# Side-chain replacements in a minibinder to an *Emiliania huxleyi* thioredoxin domain

The starting design was a 92-residue minibinder that laid its N-terminal loop and third helix against a thioredoxin domain-containing protein from *Emiliania huxleyi*. All complexes were modeled, and the binding outcomes were predicted from them rather than measured.

Target sequence: EAIRGKIVGIYFSAAWCKPCHRFSPVLSKLRAAHEEDFVVVFVSNDRSEAEMKRFSDGKGFLRVPFTSRRRQWLHHRLAVNMVPTLVIVDGSTGEVLTSWGRAAVLRNPEGCVESWK

Starting binder sequence: QPFRLARYYGPISSLRSALRVQERRARALARRLGRYSPRFRRAQREARRKIAVAERRAAEGGFDDDDEDEAFDALQAFASAVFRELRRIESQ

The binder's loop rested on target W16, P19, N81 and M82. Helix 3 presented acidic side chains to target R22, R102 and R107, then ran across target W100 and the A79–P84 loop to reach target H75–R77. Below, residues belong to the binder unless marked as the target's, and "the template" is the best design at the time of each trial.

## 1. A77V/R87H

In helix 3, A77 touched target W100, while R87 lay against target H76 and hydrogen-bonded to the backbone of target H76 and R77. The variant scored below the template and could not be placed reliably. Histidine may be too short to reach those backbone groups, although valine could also have contributed.

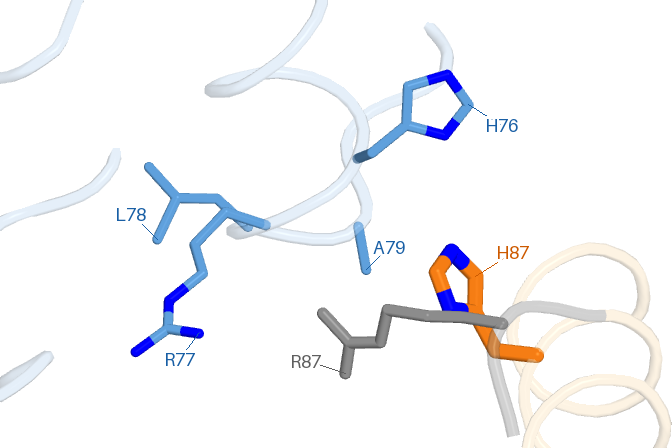
R87H, with the old side chain in gray, the new one in orange, and target H76, R77, L78 and A79 in blue. Each close-up shows one of several predicted models, with close polar atoms joined by dashes; some don't hold up in repeat predictions, and the text doesn't count them.

## 2. Y8I/R87W

Loop residue Y8 rested on target P19, and R87 bonded to the backbone of target H76 and R77. Predicted binding was greatly reduced. No dependable binding mode emerged, possibly because both an aromatic ring against proline and arginine's long hydrogen-bonding reach were removed.

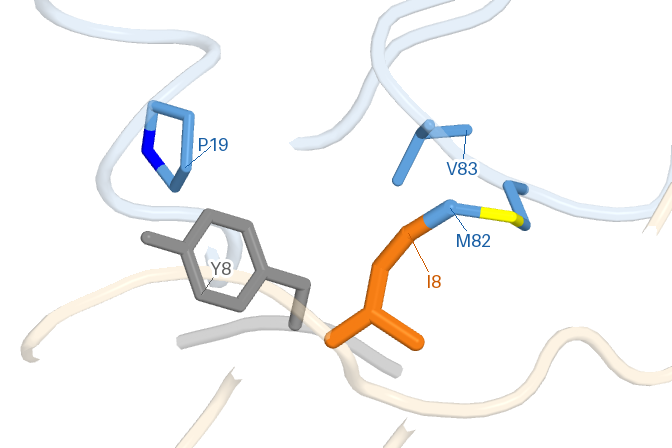
Y8I beside target P19, M82 and V83.

## 3. R7Q/D73F

R7 in the loop touched target W16, near the like-charged target R47, and D73 in helix 3 formed salt bridges with target R102 and R107. The pair was predicted to be deleterious, and the binder's position became uncertain. Losing an acid beside these arginines probably outweighed any relief of repulsion at position 7.

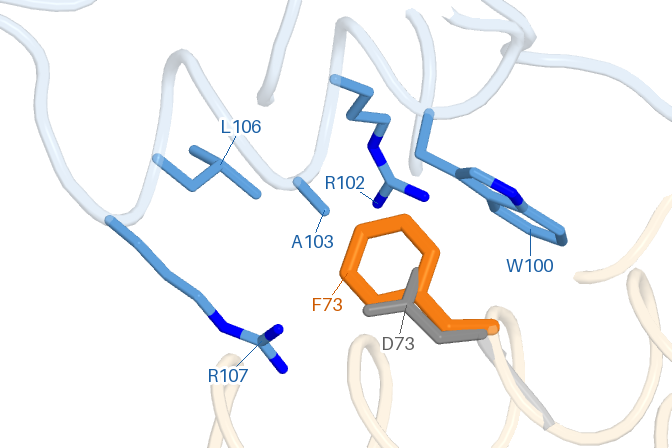
D73F among target W100, R102, A103, L106 and R107.

## 4. Y9D/G10W

In the loop, Y9 lay against target W16 and G10 grazed target K18. This variant was predicted to bind worse, with no well-defined complex. Aspartate is probably a poor partner for an indole ring, and tryptophan may not fit where glycine did.

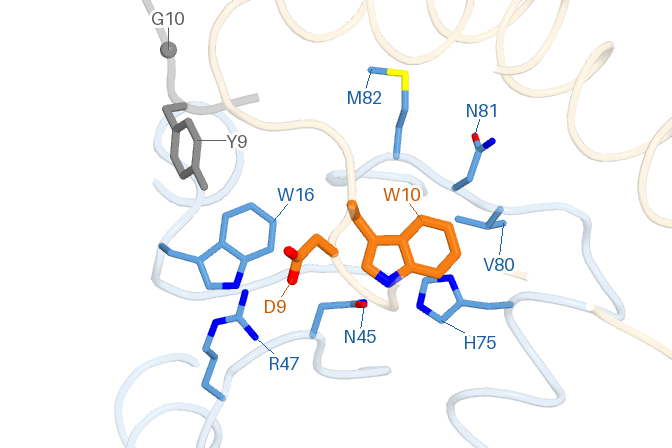
Y9D/G10W laid onto the earlier design's pose, with target W16, N45, R47, N81 and M82 among the residues drawn.

## 5. Q76N

Q76, midway along helix 3, leaned on target W100. The replacement scored far above the template and was carried forward.

N76 hydrogen-bonded to target strand residue T85. Elsewhere, Y9 gained a backbone-to-backbone hydrogen bond with target K18, S80 bonded to the backbone of target A79, and R84 touched that same alanine, while F72 lost contact with target R102. Shortening the side chain by one methylene apparently positioned the amide for bonding and let the wider interface settle.

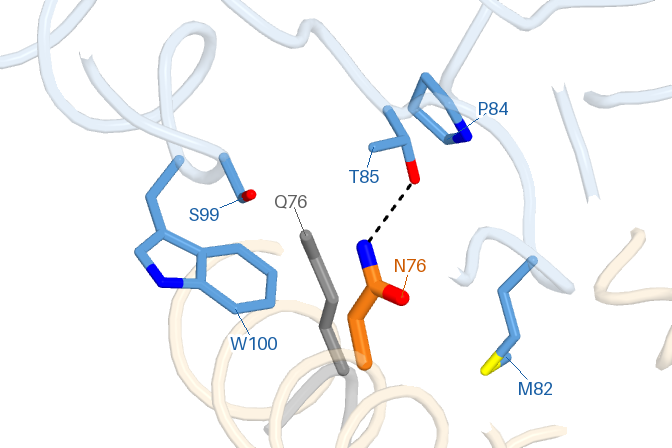
Q76N near target M82, P84, T85, S99 and W100.

## 6. R7P/L75F

Loop residue R7 contacted target W16, and L75 in helix 3 contacted target M82. Together the replacements were expected to reduce affinity sharply, and the modeled arrangement was unreliable. Proline may have distorted the loop, or phenylalanine may have crowded the methionine.

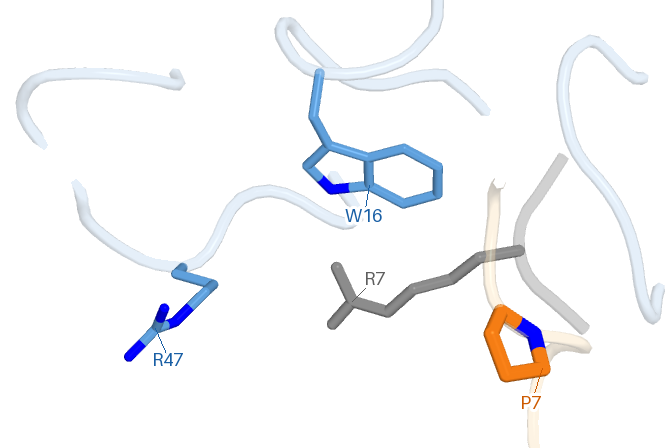
R7P beside target W16 and R47.

## 7. R7S/F83L

R7 lay on target W16, while F83 in helix 3 spanned target H75, H76, A79, V80 and N81. The variant scored far below the template.

S7 only brushed target W16, N81 and M82, and L83 no longer reached the histidines. L5 also left target W16, N81 and M82 for target H75. The smaller side chains seem to have loosened packing in both the loop and the helix, though their effects were not separated.

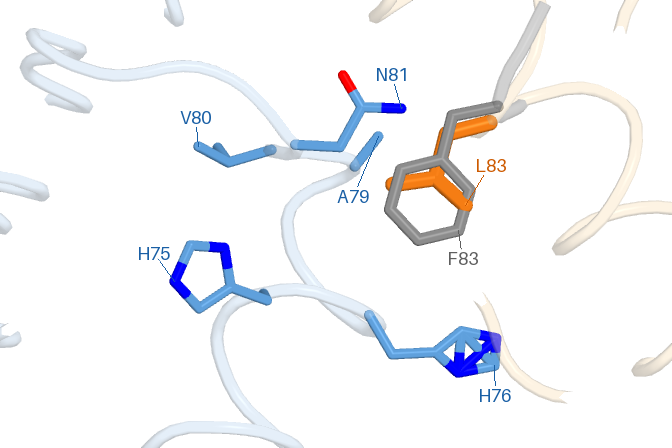
F83L against target H75, H76, A79, V80 and N81.

## 8. G61F/N76E

G61, in a loop, had no consistent contact with the target, whereas N76 hydrogen-bonded to target T85. Predicted binding fell steeply, leaving no trustworthy placement. A longer, charged glutamate probably suited the asparagine's site poorly, although losing a flexible glycine may also have mattered.

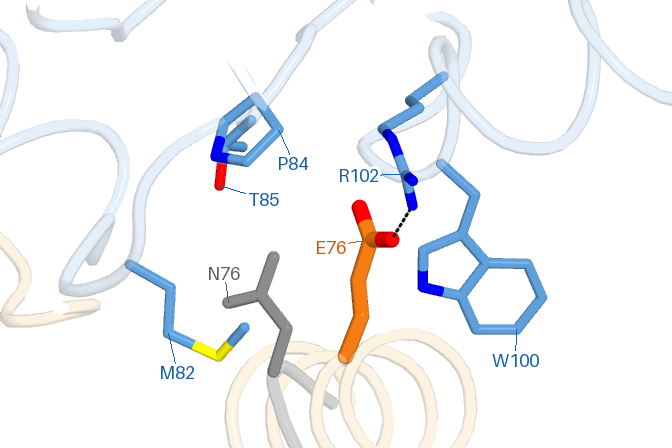
N76E near target M82, P84, T85, W100 and R102.

## 9. R7V/L75I

R7 and L75 rested on target W16 and M82, respectively. The variant was predicted to bind worse than the template. V7 and I75 kept the same partners, but the backbone hydrogen bond between Y9 and target K18 disappeared. Either β-branched side chain could have shifted the loop enough to break it.

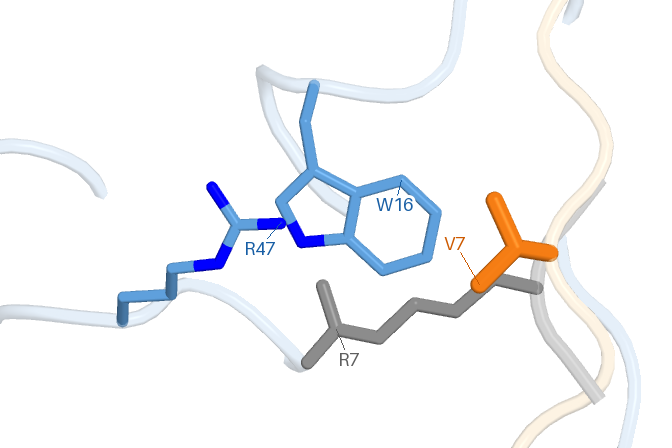
R7V beside target W16 and R47.

## 10. Y9H/A77R

Y9 touched target W16 and shared a backbone hydrogen bond with target K18, and A77 touched target W100. Predicted binding was improved, and this variant became the template.

H9 retained the tyrosine's contacts and added a hydrogen bond to the backbone of target W16. R77 stayed on target W100, and L5 gained contact with target V83. The benefit could reflect the added bond or a longer side chain lying along the indole of target W100, and this trial did not distinguish them.

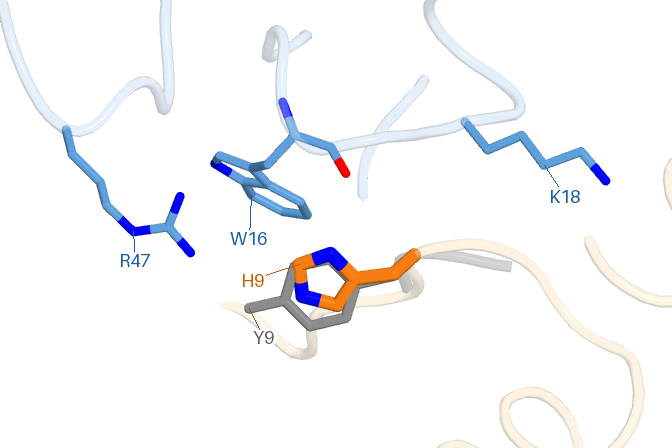
Y9H with target W16, K18 and R47.

## 11. Y8E/N76E

Y8 covered target P19, while N76 bonded to target T85 and touched target W100. The combination was predicted to be strongly deleterious, and its contacts could not be assigned with confidence. As in trial 8, glutamate at position 76 was a likely cause, here possibly compounded by loss of the aromatic ring at position 8.

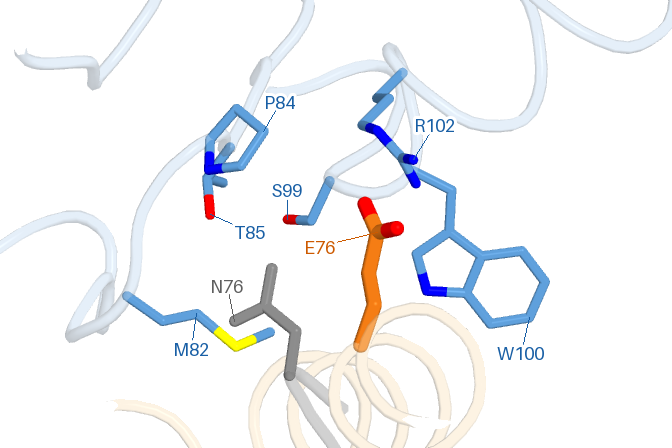
N76E among target M82, P84, T85, S99, W100 and R102.

## 12. A6T/Q44M

Loop residue A6 made a backbone-to-backbone hydrogen bond with target N81, and Q44 in helix 2 had no lasting target contact. The replacements were expected to enhance affinity, and both entered the template.

T6 kept the backbone bond, added a side-chain hydrogen bond to target N81 and packed against target M82. Contact between L5 and target V83 was lost, as was a hydrogen bond between E90 and target H76. Because M44 did not engage the target, threonine's hydroxyl and methyl groups offer the likelier explanation, but A6T was not tested alone.

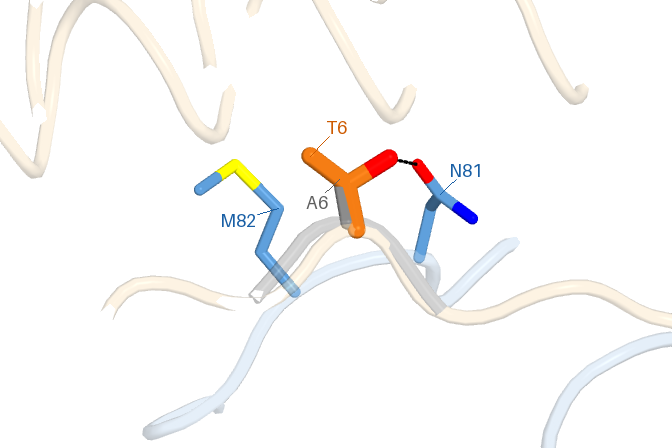
A6T beside target N81 and M82.

## 13. D73Q/N76F

D73 formed a salt bridge with target R102, and N76 bonded to target T85 alongside target W100. The variant was predicted to bind much worse and had no convincing docked arrangement. Glutamine removed the charge, while phenylalanine could not replace the amide's hydrogen bond and was probably too bulky.

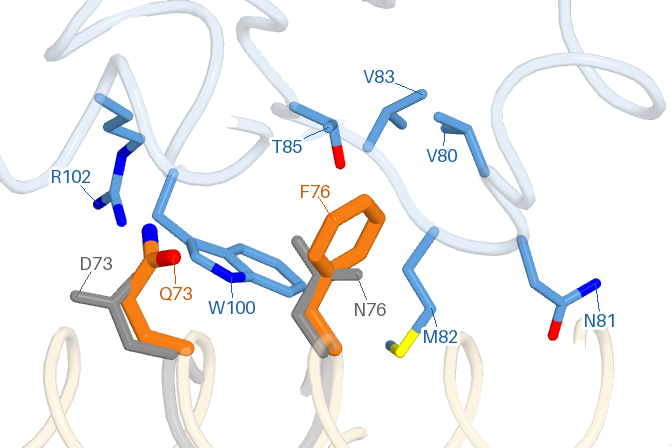
D73Q/N76F laid onto the earlier design's pose, with target residues including M82, T85, W100 and R102.

## 14. E68R

E68, early in helix 3, was paired in a salt bridge with target R22. This single replacement greatly reduced predicted binding. Although the resulting geometry was uncertain, charge reversal most likely turned attraction to target R22 into repulsion.

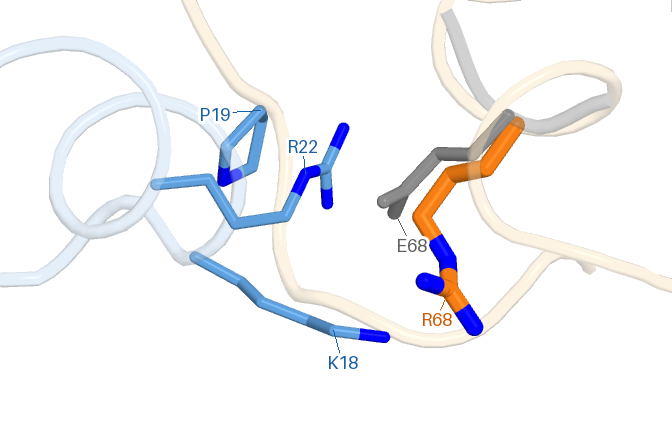
E68R laid onto the earlier design's pose, near target K18, P19 and R22.

## 15. H9Y/R16K

H9 lay on target W16 and bonded to the backbones of target W16 and K18. R16, in helix 1, made no persistent target contact. The pair was predicted to be roughly neutral, and the template was retained.

Y9 lost only the hydrogen bond to target W16. Unless K16 compensated, that bond contributed little, which suggests that A77R mattered more in trial 10.

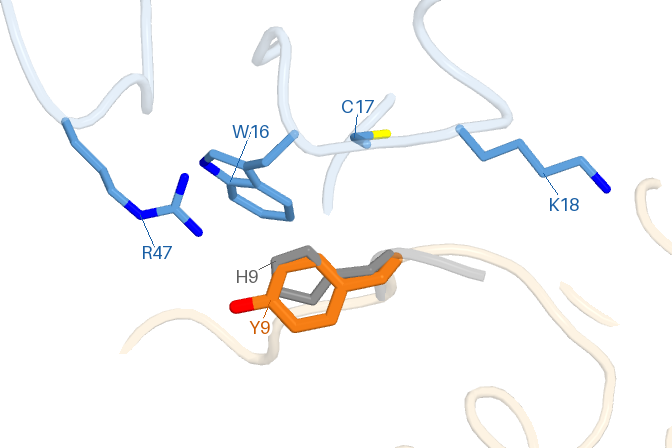
H9Y with target W16, C17, K18 and R47.

## 16. E68R/S80Y

In helix 3, E68 paired with target R22, while S80 bonded to the backbone of target A79 and touched target W100. The variant scored far below the template, without a reliable orientation on the target. E68R alone had caused a large predicted loss, so the effect of tyrosine at position 80 could not be judged.

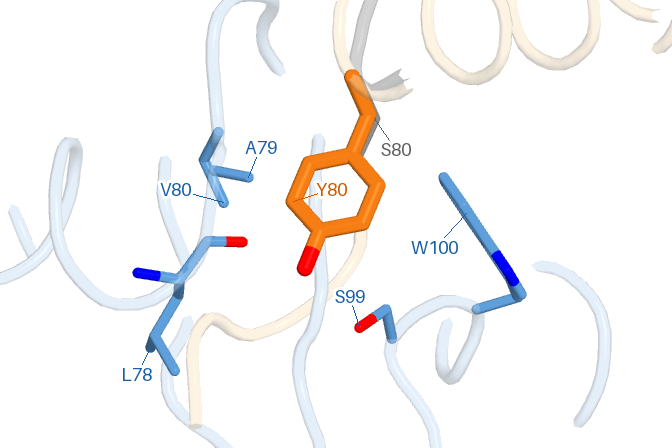
S80Y in the variant laid onto the earlier design's pose, near target L78, A79, V80, S99 and W100.

## The resulting design and the target's preferences

The best design carried A6T/Y9H/Q44M/Q76N/A77R. It was predicted to bind far better than the starting design, and its interface was modeled with confidence.

Final binder sequence: QPFRLTRYHGPISSLRSALRVQERRARALARRLGRYSPRFRRAMREARRKIAVAERRAAEGGFDDDDEDEAFDALNRFASAVFRELRRIESQ

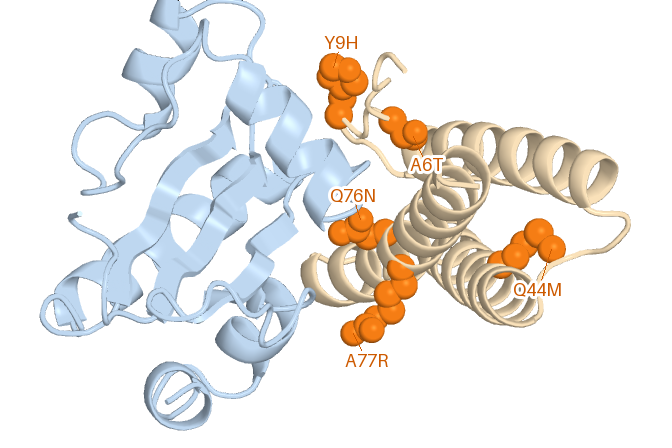
The whole final complex, with the target in pale blue, the binder in pale orange and side chains that differ from the start as orange spheres.

The predictions favor a helix whose acidic residues (D65, E68, D69 and D73) face target R22 and R102, and whose nonpolar F72, L75 and A79 gather around target M82. They favor a short amide at position 76 for bonding to target T85, with arginine at 77 probably helping against target W100. Farther along, the favored design kept aromatic F83 against target H75 and H76, and long R87 bonded to the adjacent target backbone. In the loop, the models favor threonine at 6 beside target N81 and M82, arginine at 7 and histidine or tyrosine at 9 against target W16, and tyrosine at 8 on target P19.

The predictions argue against a positive charge at 68, loss of the acid at 73, longer or bulkier residues at 76, and smaller ones at 7 and 83. The evidence is most direct for positions 68 and 76, where replacements were made singly. The other preferences rest on paired replacements or on modeled contacts alone.